# Tuning a minibinder against a Nocardiaceae anti-sigma regulatory factor

The target, an anti-sigma regulatory factor from Nocardiaceae: MTERNADHRAVDPARWTHHGHADPSSATILRRRVRRWAASFDVTEDLVDAIELATYEALANVVEHAYTTSDEPGIMTLTAVREDSTITITVVDAGIWKPPDPTPHRRHGLDLAAAVSDHLDLDHSAVGTVVSMTWALD

The starting design, an 82-residue minibinder: SEELRRQRQKMILQLAKVVKKLGDKRRAGEPASEEDLFSELREVGEKFPAFSLVDLLELIRPFMVKMIGEKNYERAIKEAKQ

Structure prediction before any mutation:
Amino acid sequence: MTERNADHRAVDPARWTHHGHADPSSATILRRRVRRWAASFDVTEDLVDAIELATYEALANVVEHAYTTSDEPGIMTLTAVREDSTITITVVDAGIWKPPDPTPHRRHGLDLAAAVSDHLDLDHSAVGTVVSMTWALD
Amino acid sequence: SEELRRQRQKMILQLAKVVKKLGDKRRAGEPASEEDLFSELREVGEKFPAFSLVDLLELIRPFMVKMIGEKNYERAIKEAKQ
Repeated sequence: MTERNADHRAVDPARWTHHGHADPSSATILRRRVRRWAASFDVTEDLVDAIELATYEALANVVEHAYTTSDEPGIMTLTAVREDSTITITVVDAGIWKPPDPTPHRRHGLDLAAAVSDHLDLDHSAVGTVVSMTWALD
Repeated sequence: SEELRRQRQKMILQLAKVVKKLGDKRRAGEPASEEDLFSELREVGEKFPAFSLVDLLELIRPFMVKMIGEKNYERAIKEAKQ
């Protein structure tokens, strides 16, 4: 593989993944990248706004969760996929450490993400949480 | 219906954008007018009369409090009920 900088200057691929610490600066960078990526497709401004907003809320939820229970931030993974007529954003926290006390208030922000996506799937497991949000491009 | 769902989503997006704009100004240390906030939220509500502005502001309360604070949220709800 050649240099990473050359790959970064190319058009963002239809599928990409980011792995990193769940902190506010990473959430900001990822939100902006997702917006640019979504805007590169021939889609409405409303759809780009919806994708950015839902992504921001999902990332903020991970950052707030991981940050408040430990001095060390957890790992978050964002996967962005454009496939056929669907855009999917998946946000995964690395809940390898013991999950905190589950309360309904911990899902703040996901109500907004669900309201502005066509579908939101939430999967809790022993290894963490997966939030998957989809939009139909039709 | 599918069309009704899309219109509701559009209203929620417009409300969130108004709130985010004020929140961004506050974080940047720029002057931010609360009266402009309430006026813009009301305008969105007028564009989408099929839906309750109050209901949708309550739906996005955690986002609003994060962006503009509890005081501004409570005032926005009060203004929307008038």

The site on the target is mostly helical. A50, L53, Y56, A60, L112, A115 and V116 offer nonpolar surface, accompanied by the acidic D46, D49, E57, E64, D111 and D118 and the basic R31. The binder meets it with helices 1 and 3.

All structures and outcomes here are computer predictions, based on how a model rates the interface, and none is measured. Each mutant is made from, and compared with, the baseline: the best design so far.

## I60->W

What happens when tryptophan replaces isoleucine in the binder's helix 3?

Result: The mutation is predicted to diminish binding sharply. I60 only grazes the target's L112, and with W60 the model cannot place the binder reliably. A light contact evidently need not mean spare room, and the bulky ring may simply not fit. The baseline stays.

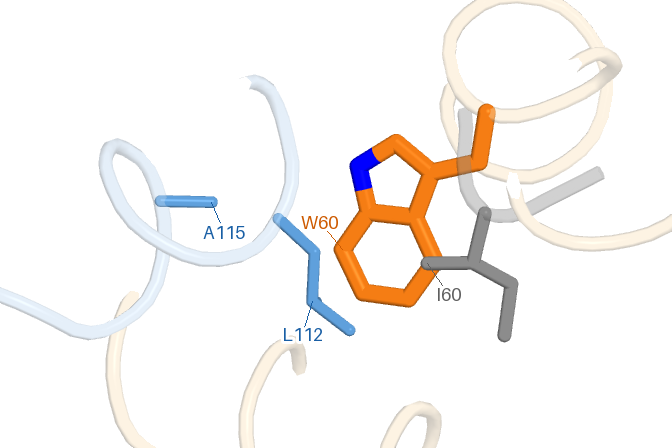
I60->W beside target L112 and A115, with the old side chain gray, the new one orange and target residues blue. Dashes in these pictures mark polar contacts in a single prediction; the discussion ignores those that don't recur across predictions.

## L13->R

How does arginine fare in place of this helix 1 leucine?

Result: Predicted binding is greatly diminished, and leucine stays. L13 rests against the target's D46, A50 and V116, whereas the mutant has no dependable bound arrangement. Despite the acids nearby, a long, charged side chain probably suits the nonpolar surface of A50 and V116 poorly.

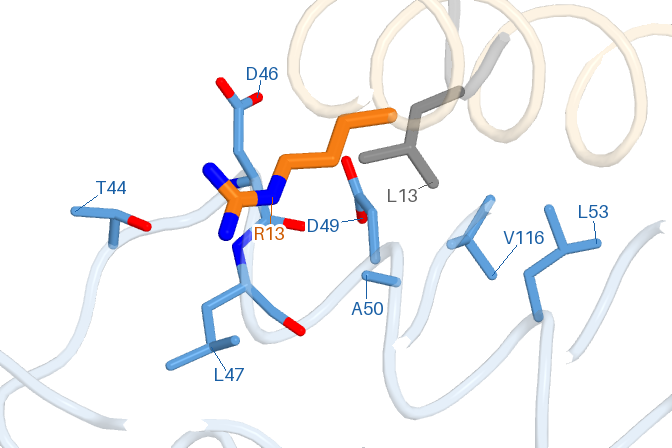
L13->R, laid onto the earlier design's pose, among target T44, D46, L47, D49, A50, L53 and V116.

## L13->N

What about asparagine, which is neutral and close to leucine in size?

Result: This too is predicted to diminish binding severely, and it is dropped. No trustworthy complex emerges to replace leucine's packing on target D46, A50 and V116. Together with the arginine mutant, this suggests that position 13 needs nonpolar character.

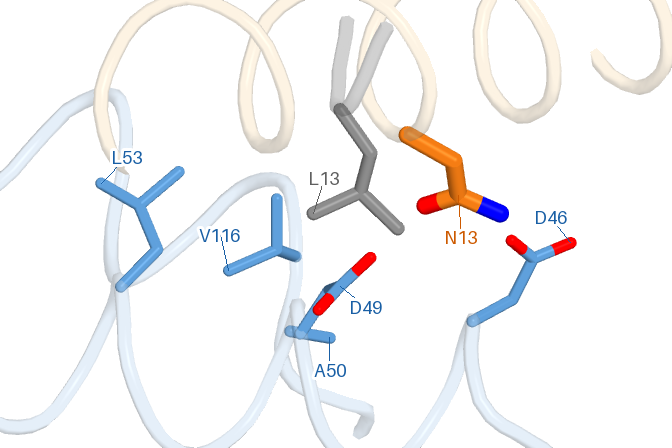
L13->N with target D46, D49, A50, L53 and V116.

## K20->N

Further along helix 1, what does trading lysine for asparagine do?

Result: The trade is predicted to boost binding, and N20 enters the baseline. K20 has no lasting target contact, while N20 brushes the target's R31. Removing a positive charge near that arginine may ease repulsion. Elsewhere, binder L13 takes over from K17 in packing against target D49, and binder K66 settles against target Y56.

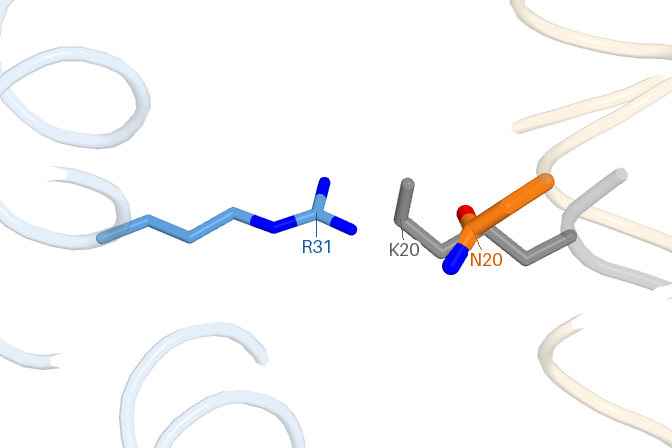
K20->N near target R31.

## R61->G

What follows when glycine removes this helix 3 side chain altogether?

Result: Predicted binding is essentially unchanged, so the baseline keeps R61. Its faint contact with target H105 disappears, and binder Q9 gains a hydrogen bond to the backbone of target S117. The arginine appears to contribute little to the interface.

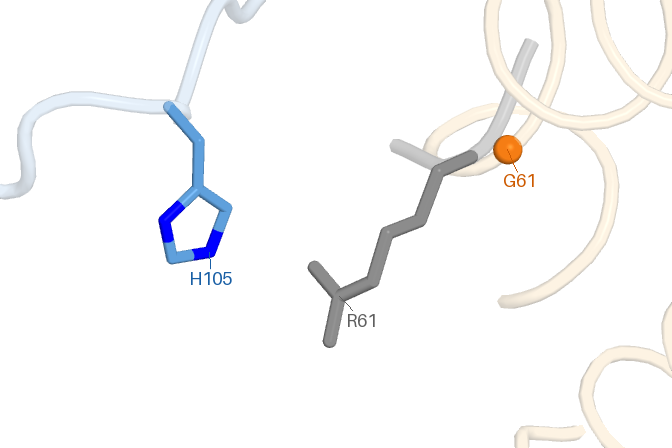
R61->G near target H105.

## L59->V

How does the shorter valine compare with leucine in helix 3?

Result: Valine is predicted to diminish binding and is not kept. L59 lies against target D111, which V59 scarcely reaches. Other contacts shift too: binder I12 moves from target V116 to A115, and binder A16 from target L53 to L112. Binder I60 loses its packing on L112, while K17 regains packing on target D49. The shorter side chain may make the binder sit differently.

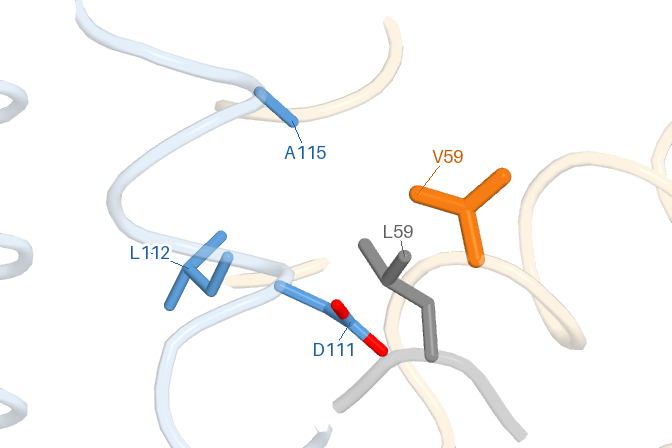
L59->V with target D111, L112 and A115.

## A16->V

What is the effect of enlarging this helix 1 alanine to valine?

Result: Binding is predicted to stay about level, and A16 remains. Alanine touches target L53, while valine reaches both L53 and L112. However, binder L59, I60 and F63 lose their packing on target D111, L112 and L53, respectively. The gain on one helix seems to be offset on the other.

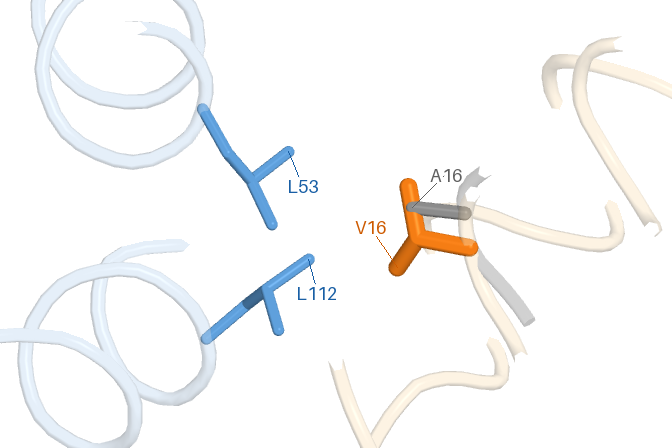
A16->V with target L53 and L112.

## I60->L

Does it matter if isoleucine becomes its isomer leucine at position 60?

Result: The swap is predicted to boost binding, and L60 is carried forward. Both side chains pack against target L112, so that contact alone does not explain the difference. Leucine generally suits helices better and may fit more comfortably here. On helix 1, binder N20 also gains a hydrogen bond to target R31.

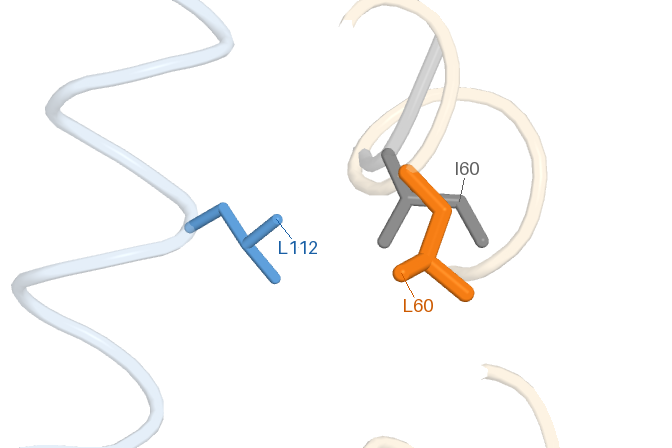
I60->L beside target L112.

## N20->R

What does a long, positively charged arginine do at position 20?

Result: It diminishes predicted binding, so N20 stays. Asparagine's hydrogen bond to target R31 gives way to a salt bridge with target E52, but R20 also lies close to the target's R31 and R35. Binder R27 now approaches R31 as well. Repulsion among these positive charges plausibly outweighs the new bridge.

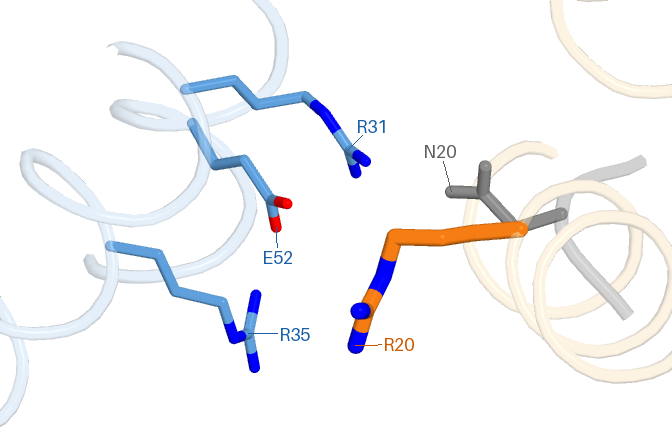
N20->R with target R31, R35 and E52.

## L13->I

How does position 13 respond to a change of branching alone?

Result: Isoleucine is predicted to diminish binding, leaving the baseline as it is. L13 spans target D46, D49, A50 and V116, but I13 holds only D49 and A50. The hydrogen bond from binder N20 to target R31 also goes, although binder K66 gains a salt bridge with target E64. Leucine's shape seems to matter along with its nonpolar character.

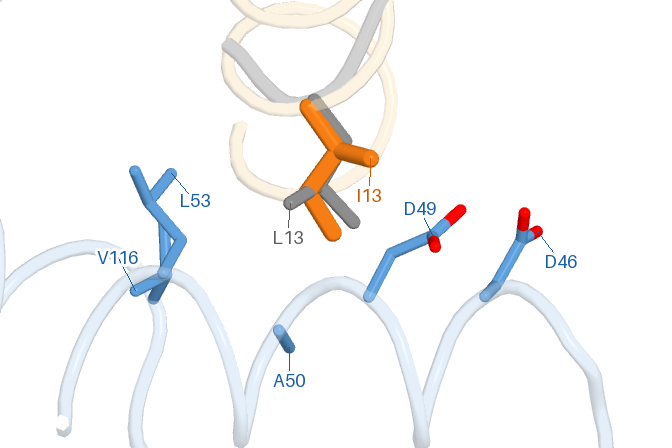
L13->I with target D46, D49, A50, L53 and V116.

## L59->I

And what does the same swap do at position 59?

Result: Modelled binding is diminished, and L59 is retained. Both residues pack on target D111 and L112, so the visible differences lie further along helix 3. Binder F63 loses its packing on target E57, and binder K66 switches its salt bridge from E57 to E64. As with valine, branching next to the backbone may nudge the helix.

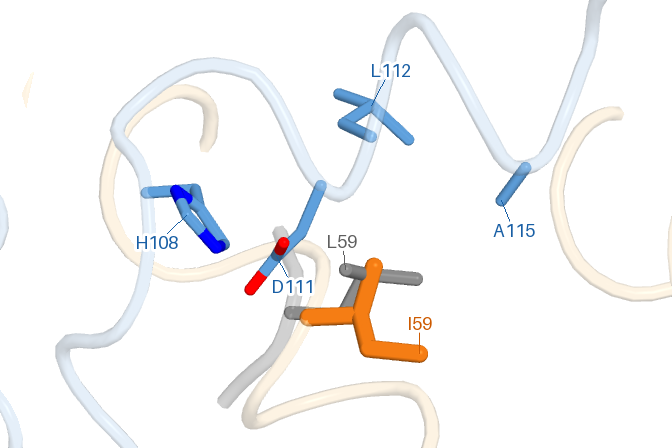
L59->I with target H108, D111, L112 and A115.

## M67->Q

What if this helix 3 methionine becomes a polar glutamine?

Result: The mutation is predicted to diminish binding and is set aside. M67 skims target R31, and Q67 makes only glancing contact with R31 and Y56. Binder N20 loses its hydrogen bond to R31, which may account for the drop better than the light contacts at position 67 do.

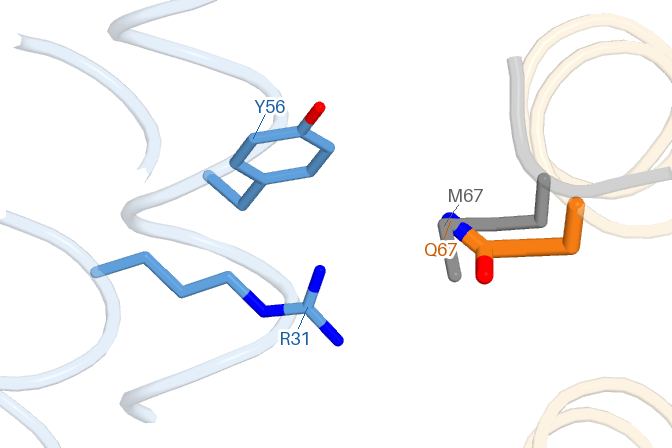
M67->Q near target R31 and Y56.

## L59->D

How does an acidic side chain fare at position 59?

Result: Aspartate is predicted to diminish binding greatly, so leucine stays. L59 covers target D111 and L112, whereas D59 keeps no stable contact. It offers little nonpolar surface and is probably repelled by D111. Binder N20 also loses its hydrogen bond to target R31, and binder K66 its packing on target A60.

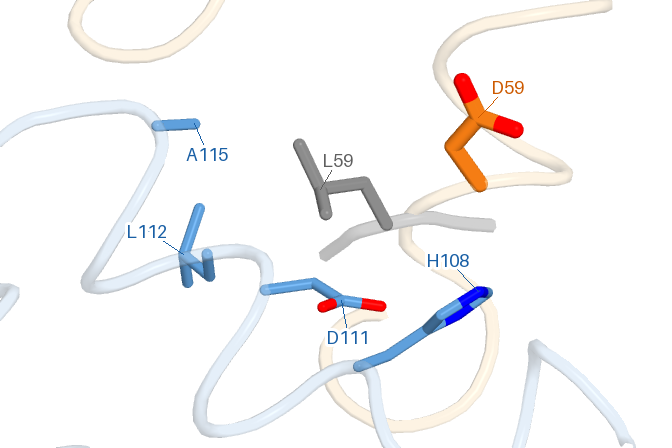
L59->D with target H108, D111, L112 and A115.

## M67->E

What does an acid do at position 67?

Result: Predicted binding hardly changes, and the baseline keeps M67. Glutamate turns a slight contact with target R31 into a salt bridge. That attraction may explain why it fares better than glutamine, but the cost of drawing charged groups away from water could cancel any advantage over methionine.

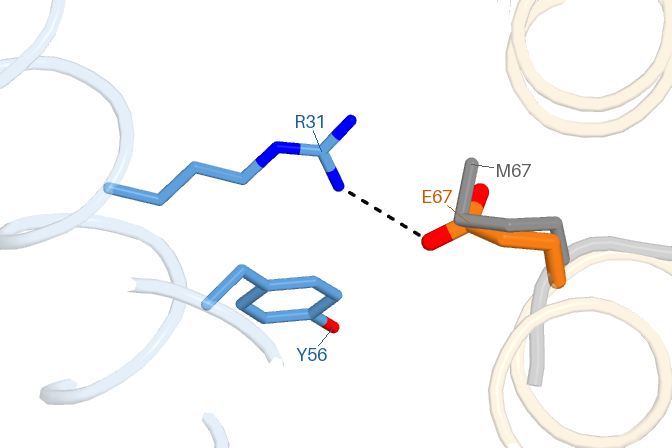
M67->E near target R31 and Y56.

## I12->K

Back on helix 1, what happens when lysine replaces isoleucine?

Result: Binding is predicted to diminish steeply, and I12 is kept. Isoleucine sits against target V116, while the lysine mutant yields no convincing placement on the target. A likely cause is the cost of putting a charge against nonpolar surface.

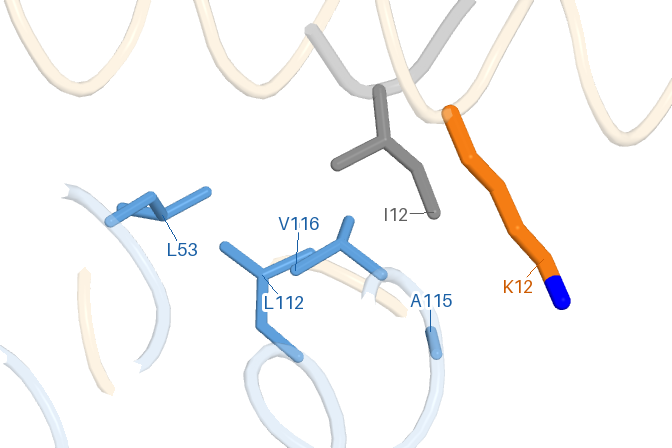
I12->K with target L53, L112, A115 and V116.

## K66->R

Does exchanging one positive residue for another in helix 3 make a difference?

Result: Arginine is predicted to boost binding and joins the baseline. Like K66, it lies along target Y56 and A60 and forms a salt bridge with E57, but it also bridges to E64. Its broad guanidinium group seems better able to engage both acids at once.

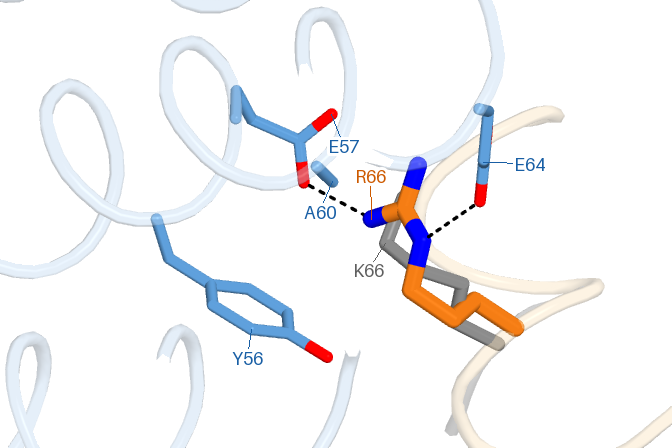
K66->R with target Y56, E57, A60 and E64.

## The design with K20->N, I60->L and K66->R

The best design overall carries these three mutations, which together are predicted to boost binding greatly over the start. Its interface is modelled with confidence.

Its sequence: SEELRRQRQKMILQLAKVVNKLGDKRRAGEPASEEDLFSELREVGEKFPAFSLVDLLELLRPFMVRMIGEKNYERAIKEAKQ

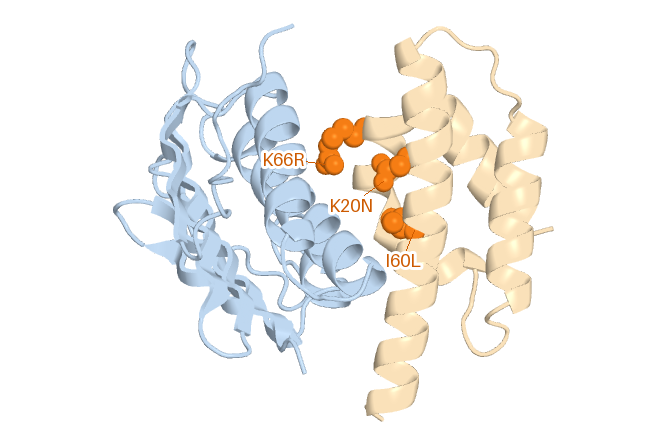
The whole final complex, with the target pale blue, the binder pale orange and the side chains from K20->N, I60->L and K66->R as orange spheres.

## What this target wants from a binder

The predictions favor a nonpolar core built from two helices. On binder helix 1, I12, L13 and A16 cover target A50, L53 and V116. On helix 3, L59, L60 and F63 gather around target L112, with F63, which is never varied, also reaching L53, Y56 and E57. Leucine is preferred to isoleucine at positions 13, 59 and 60.

Around that core, they favor polar residues matched to the local charge: arginine at 66 for target E57 and E64, and neutral asparagine at 20 for target R31. Binder R5 and K17 pair with target D118 and D49, and Q9 hydrogen-bonds to the backbone of target A115, though no mutant tests these three.

The predictions argue most strongly against charged or polar side chains at binder positions 12, 13 and 59, and against tryptophan at 60. They also discourage valine at 59, glutamine at 67 and positive charge at 20, where even a new salt bridge does not appear to make up for the target's neighbouring arginines.